# Substitutions in a minibinder against NusB

The target is transcription termination protein NusB from Pseudomonadota.

Target sequence: MVREQRPIDAKVDGALAAGWPLARIEAVLRAIFRAGAYELMYRKDVPARVVITEYVDVAHGFYGGDEPGLVNAVLDAVAHEVRPAEFQGRDGTAEGAGRGRGRG

Starting binder sequence: NNYPKKSAKEILKMAEEIMEENVDKYAKEYKKFVKEKGLSPTDEEAIVVYRKLSSFGLHALLKLMAIYGVDVSDEELINFLEKVARRMKEAVQ

Structure prediction before any mutation:
């Protein structure tokens, strides 16, 4: 018994539970998930969307198929779990920061 | 099939060397971008570009992992990411 999993792997495994087990994903894709999850957990002064977009862009440098979409889905699930306050409003849509337009 | 076998420690060292050879170039690109756009380092657009340019180190490590078929542990990956972040921060000073 044993629960020696690292917190990062546990969050990534939870997000992958509806799809593929982490052990079957290529090492590159696993590293992208691990690094992205780390930043979502520990860089709280950076908006989750900024982190997710960065790692989706990294995945685009290595994959031309569905892998960047998978990165987006997995890291979005992690972000909802570890940063629920950024996703208030139940729809999961982040509101744009549309301040600053003046009006008469 | 002609690639010699490498350990995780060896590919991490290679990735660190690539990072050290390139960090000043990416820091200069960041500084040029924020100057041309009139941004402070705390503007979200500046933060996005800084992080995108800093991803070169992770790209190098991932490419070496793919070439040699070698994985790294969580701790090794995170330590490498923190090293790239520290070096980029120093270089943009």
């Amino acid at each position: 018994m044993v629960r020696e999993q690292r917190p990062i792997d546990a969050k990534v495994d939870g997000a992958l539970a509806a799809g593929w087990p982490l052990a079957r994903i290529e090492a590159v894709l696993r590293a992208i998930f691990r690094a992205g999850a780390y930043e979502l957990m520990y860089r709280k002064d950076v908006p989750a969307r900024v982190v997710i977009t960065e790692y989706v862009d990294v995945a685009h440098g290595f994959y031309g198929g569905d892998e960047p979409g998978l990165v987006n889905a997995v890291l979005d699930a992690v972000a909802h779990e570890v940063r629920p306050a950024e996703f208030q409003g139940r729809d999961g849509t982040a509101e744009g920061a549309g301040r600053g337009r003046g009006r008469g | 099939n002609n690639y010699p076998k490498k350990s995780a420690k060896e590919i991490l060292k290679m990735a660190e060397e690539i990072m050290e050879e390139n960090v000043d170039k990416y820091a200069k690109e960041y500084k040029k971008f924020v100057k041309e756009k009139g941004l402070s380092p705390t503007d979200e657009e500046a933060i996005v570009v800084y992080r995108k340019l800093s991803s070169f180190g992770l790209h190098a490590l991932l490419k070496l992992m793919a070439i040699y078929g070698v994985d790294v542990s969580d701790e090794e990956l995170i330590n490498f990411l923190e090293k790239v972040a520290r070096r980029m921060k120093e270089a943009v000073q």

All structures and binding effects here are computed by a model, not measured.

## p.Arg51Ile

Placing isoleucine at position 51, in binder helix 2, leaves predicted binding about the same. Arginine forms a salt bridge with target Glu39 but sits near the like-charged Arg43. Isoleucine gives up both, along with packing against target Val50, yet still rests on Val46 and Glu54. These effects, plus contacts gained elsewhere, may cancel out. The starting design remains the parent, the running best on which each candidate is built.

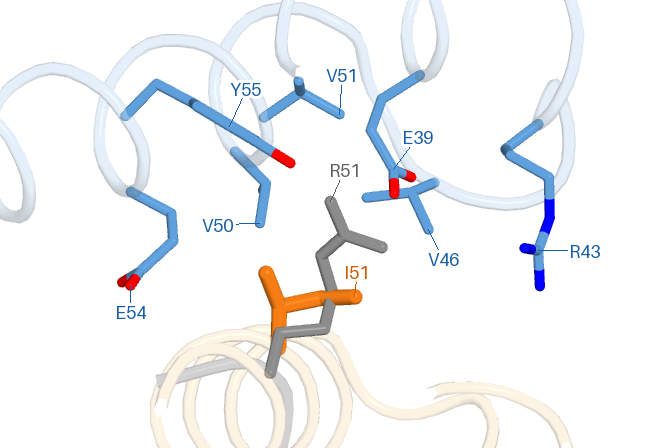
Binder p.Arg51Ile, with the old side chain in gray, the new one in orange, and target residues including Glu39, Arg43 and Glu54 in blue. In every panel, a dashed line is a polar contact in that particular model; the text goes by what most predictions agree on, which may be fewer bonds.

## p.Ala66Val

This helix 2 substitution makes no real difference by the score and is not kept. Alanine only grazes target Val28, and valine grazes both Val28 and Phe62. The extra bulk apparently falls short of useful packing.

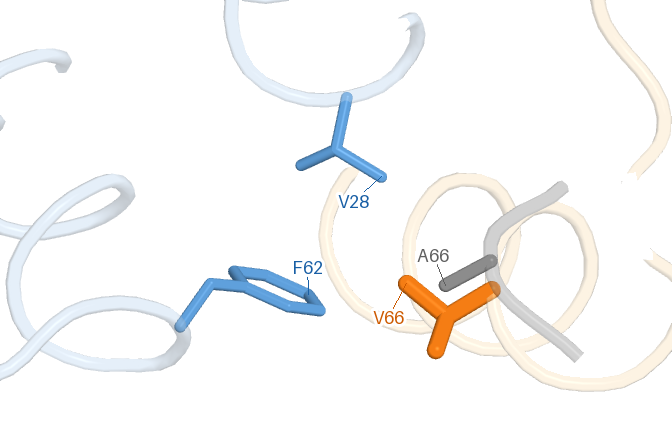
Binder p.Ala66Val beside target Val28 and Phe62.

## p.Glu44Lys + p.Arg51Gly

Together, these helix 2 substitutions bring a predicted loss, and the parent stays. Binder Glu44 brushes target Val50, whereas lysine finds no lasting partner. Glycine at 51 loses the salt bridge to target Glu39 and nearly all contact with Val46, Val50 and Glu54. Since isoleucine is tolerated there, lost packing or glycine's poor fit in helices could be responsible, though the charge reversal at 44 may contribute.

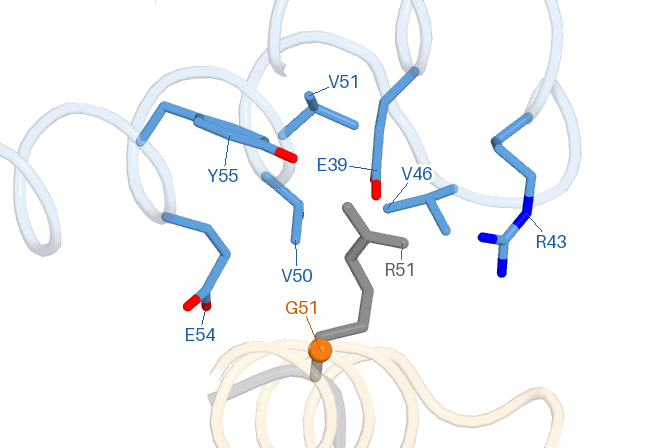
Binder p.Arg51Gly among target residues including Glu39, Val46, Val50 and Glu54.

## p.Asp71Gly

With glycine at loop position 71, the modelled interface holds steady. The aspartate's salt bridge to target Arg30 disappears and its contact with Ala27 fades. Meanwhile, binder Glu44 pairs with target Arg49 and binder Met65 reaches target Val28, which may compensate. The parent keeps aspartate.

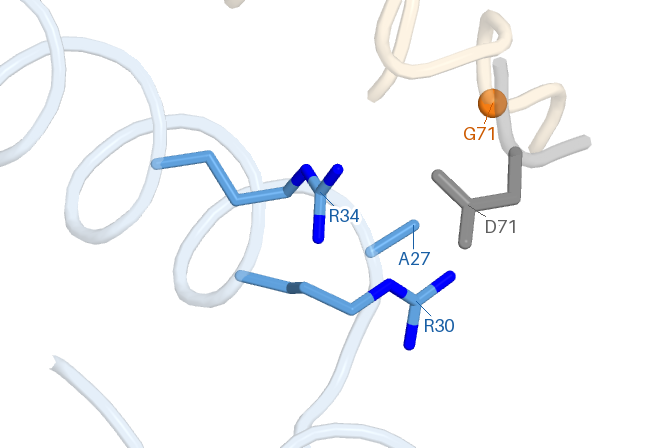
Binder p.Asp71Gly with target Ala27, Arg30 and Arg34.

## p.Ile78Met

The candidate with methionine at 78, in helix 3, is expected to bind much like the parent and is set aside. Both side chains lie against target Tyr38, suggesting that this ring accepts either hydrophobic shape.

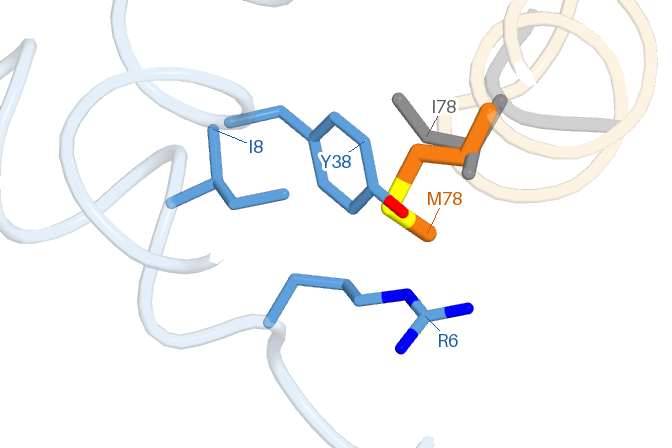
Binder p.Ile78Met near target Arg6, Ile8 and Tyr38.

## p.His59Ala + p.Leu62Met

The modelled interface deteriorates with this helix 2 pair, so neither substitution is kept. Alanine gives up most of the histidine's contact with target Phe62. Methionine retains the leucine's target partners, Val28, Ile32 and Phe62, and adds Ala31 and Val58. Touching more residues need not mean fitting better: flexible methionine may suit this hydrophobic patch less well, although its effect cannot be separated from the alanine's.

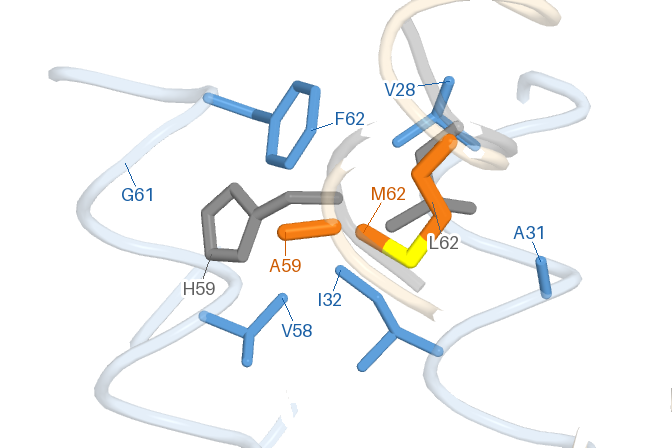
Binder p.His59Ala + p.Leu62Met facing target residues including Val28, Ile32, Val58 and Phe62.

## p.His59Ser + p.Asp74Met

This pair yields a predicted gain and becomes the parent. In helix 2, serine only skims target Val58 and Phe62, where histidine leaned on Phe62. In helix 3, methionine surrenders the aspartate's salt bridge to target Arg34 but still lies along that residue, and it also reaches Gln5 and Ile8. Burying more nonpolar surface there is a plausible explanation, but neither substitution is tested alone.

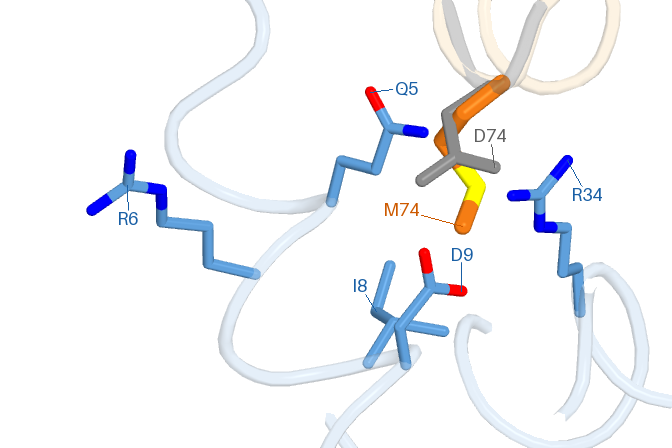
Binder p.Asp74Met with target residues including Gln5, Ile8 and Arg34.

## p.Met65Val

Valine at 65, in helix 2, is level with the parent by the score and is not adopted. It keeps the methionine's contact with target Ala27 and trades Ala31 for Val28, while binder Leu77 picks up target Arg34. This looks like an even exchange of small packing contacts.

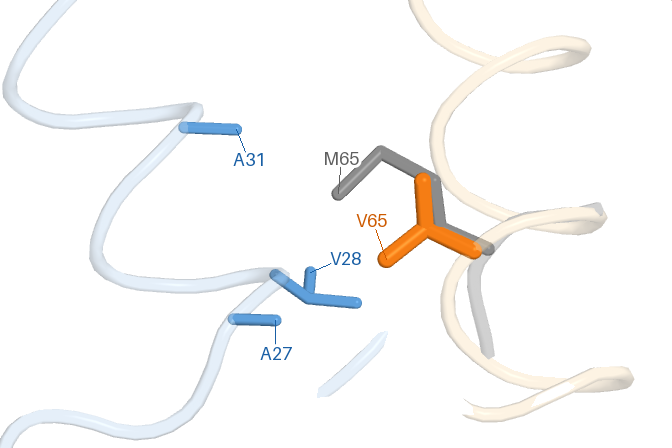
Binder p.Met65Val against target Ala27, Val28 and Ala31.

## p.Ala85Arg

With arginine at 85, in helix 3, the candidate is expected to be a stronger binder, and it takes over as parent. Alanine scarcely reaches target Arg43. The much longer arginine forms salt bridges with target Glu39 and Glu54, and binder Leu81 also settles against that Glu39. Bringing a positive charge to two acidic side chains probably explains the benefit.

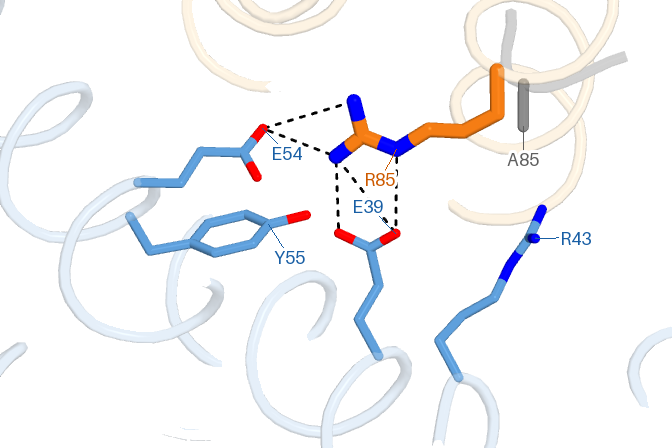
Binder p.Ala85Arg with target Glu39, Arg43, Glu54 and Tyr55.

## p.Leu64Tyr

Predicted binding is essentially unchanged by tyrosine at 64, and the parent keeps leucine. Neither side chain at this helix 2 position makes a consistent contact with NusB, so the ring seems to have nothing to engage.

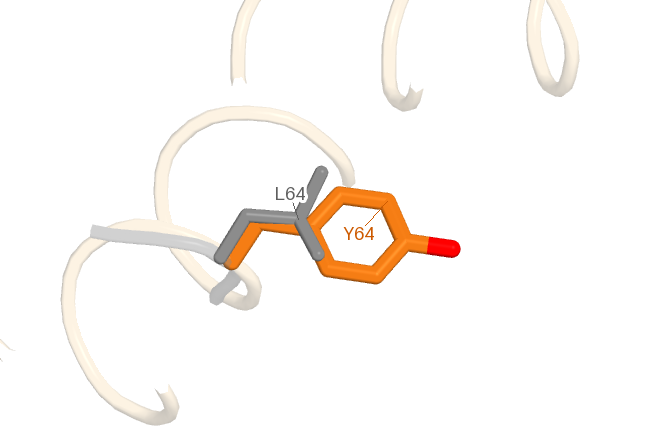
Binder p.Leu64Tyr, with no target residue near enough to draw.

## p.Gly57Ser

The modelled interface improves with serine at 57, in helix 2, and the substitution is carried forward. The contacts do not explain why. Neither residue steadily touches NusB, and elsewhere binder Lys52 and Arg85 lose their salt bridges to target Asp57 and Glu54, respectively, while binder Leu81 leaves target Glu39. Replacing a flexible glycine might steady the helix, but that is conjecture.

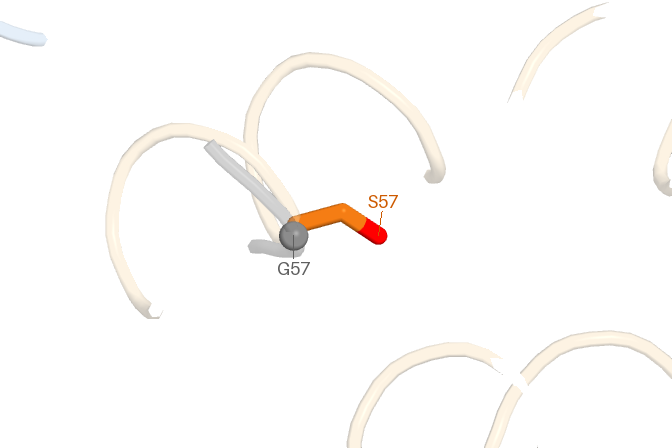
Binder p.Gly57Ser, with no target residue within drawing range.

## p.Leu77Phe + p.Arg85Met

This helix 3 pair is inferior by the score and is dropped. Phenylalanine covers the same target residues as leucine, Ala31 and Ala35. In the current parent, binder Arg85 rests against target Arg43 despite their like charges, and methionine keeps that packing without the repulsion. The contacts therefore offer no clear cause. The ring may be too bulky, or the positive charge may still be useful near the target's glutamates.

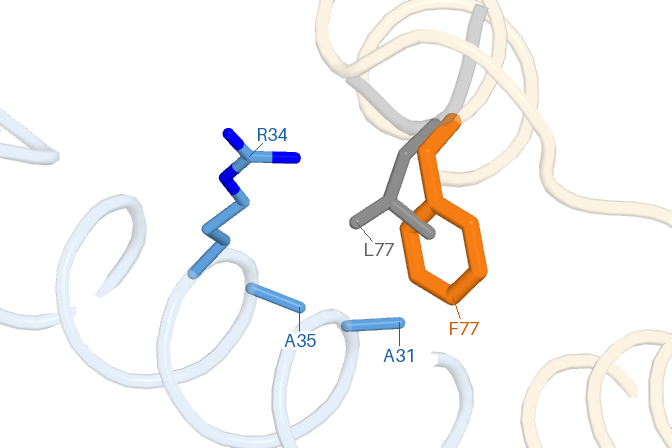
Binder p.Leu77Phe over target Ala31, Arg34 and Ala35.

## p.Leu58Arg

Arginine at 58, in helix 2, is expected to make a weaker binder, so leucine stays. Packing against target Tyr55 gives way to a salt bridge with Glu54, and the contacts of binder Glu44, Arg51 and Ser55 shift. The new charge pair apparently cannot repay the lost hydrophobic contact and the rearrangement around it.

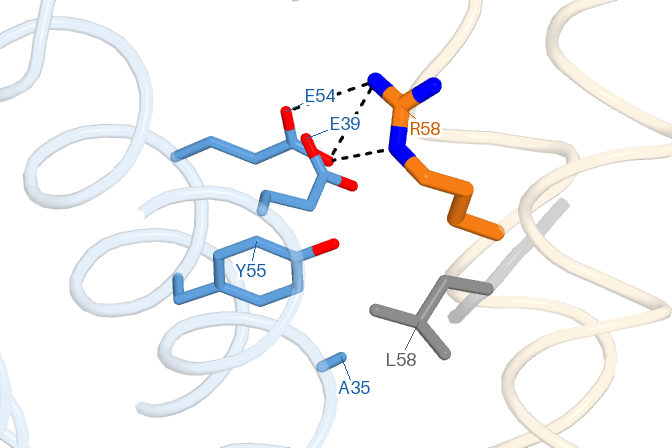
Binder p.Leu58Arg among target Ala35, Glu39, Glu54 and Tyr55.

## p.Glu82Trp

A predicted loss follows when tryptophan takes position 82 in helix 3, and the parent stands. Glutamate packs against target Tyr38, hydrogen-bonds to it and forms a salt bridge with Arg43. Tryptophan retains only a hydrogen bond to Tyr38, and binder Ile47 also loses target Pro47. An acidic side chain seems better suited to serving the tyrosine and arginine at once.

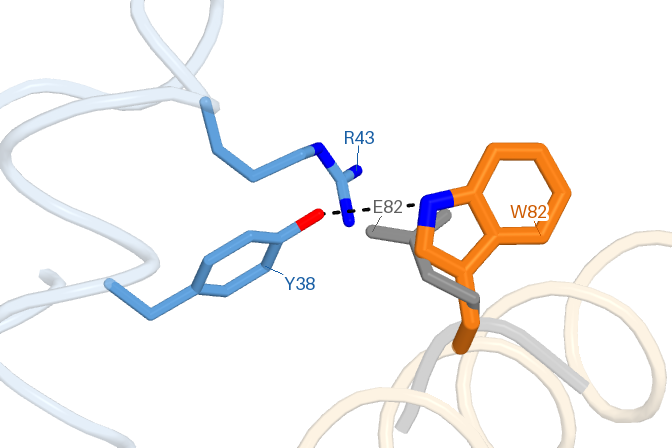
Binder p.Glu82Trp beside target Tyr38 and Arg43.

## p.Ile47Gln + p.Arg85Leu

With these substitutions, in helices 2 and 3, the modelled interface deteriorates, and both are discarded. Glutamine still meets target Pro47, though it is a more polar partner than isoleucine. Leucine at 85 only brushes target Glu39 and Arg43, losing the arginine's packing. Both candidates that remove binder Arg85 fare worse, which suggests that it matters, but each carries a second substitution.

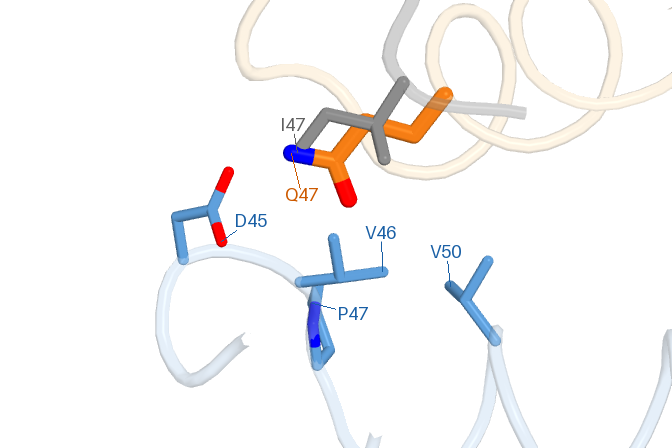
Binder p.Ile47Gln near target Asp45, Val46, Pro47 and Val50.

## p.Ser55Thr

Threonine at 55, in helix 2, brings neither a predicted gain nor a loss and is not kept. Serine lightly touches target Glu54 and Val58, while threonine packs more firmly against Glu54, apparently to little effect.

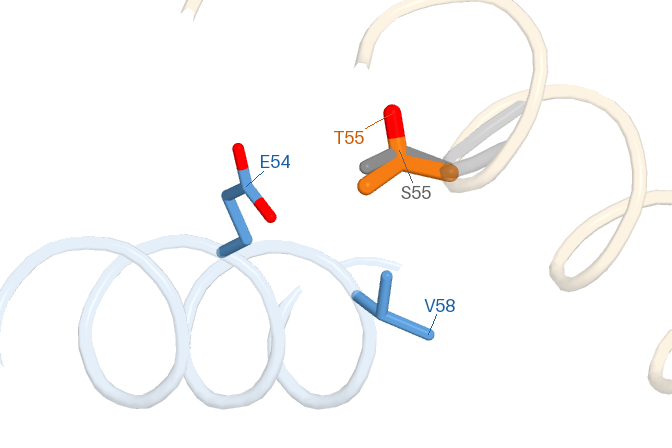
Binder p.Ser55Thr with target Glu54 and Val58.

## p.Gly57Ser + p.His59Ser + p.Asp74Met + p.Ala85Arg

The best design overall carries these four substitutions. It is far superior to the start by the score, and its interface is predicted with confidence.

Final binder sequence: NNYPKKSAKEILKMAEEIMEENVDKYAKEYKKFVKEKGLSPTDEEAIVVYRKLSSFSLSALLKLMAIYGVDVSMEELINFLEKVRRRMKEAVQ

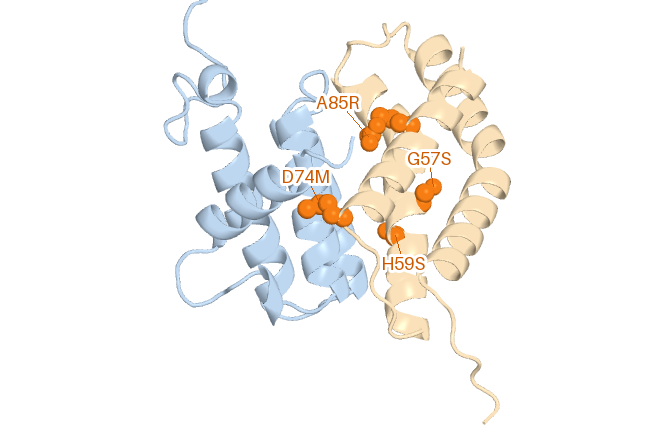
The final complex, with NusB in pale blue, the binder in pale orange and the side chains that differ from the start as orange spheres.

## What NusB wants from a binder

The predictions favor a hydrophobic center spread across two binder helices. On helix 2, Leu58 meets target Tyr55, and Leu62 covers target Val28, Ile32 and Phe62. On helix 3, Leu77 and Leu81 sit over the target's Ala31 and Ala35 patch, isoleucine or methionine at 78 meets target Tyr38, and Met74 extends to target Gln5, Ile8 and Arg34.

Around that center, they favor glutamate at binder position 82 for target Tyr38 and Arg43, and arginine at 85, although its initial salt bridges do not persist in the final model. Binder position 51 accepts arginine or isoleucine, both of which pack against target Val46 and Glu54. Serine is preferred to glycine at binder position 57 even without a steady target contact.

The predictions argue against arginine at binder position 58 and tryptophan at 82. They also disfavor the pairs p.Glu44Lys + p.Arg51Gly, p.His59Ala + p.Leu62Met, p.Leu77Phe + p.Arg85Met and p.Ile47Gln + p.Arg85Leu, with no single member shown to be at fault. In these models, a new salt bridge appears to help when it adds to the hydrophobic packing, and not when it displaces it.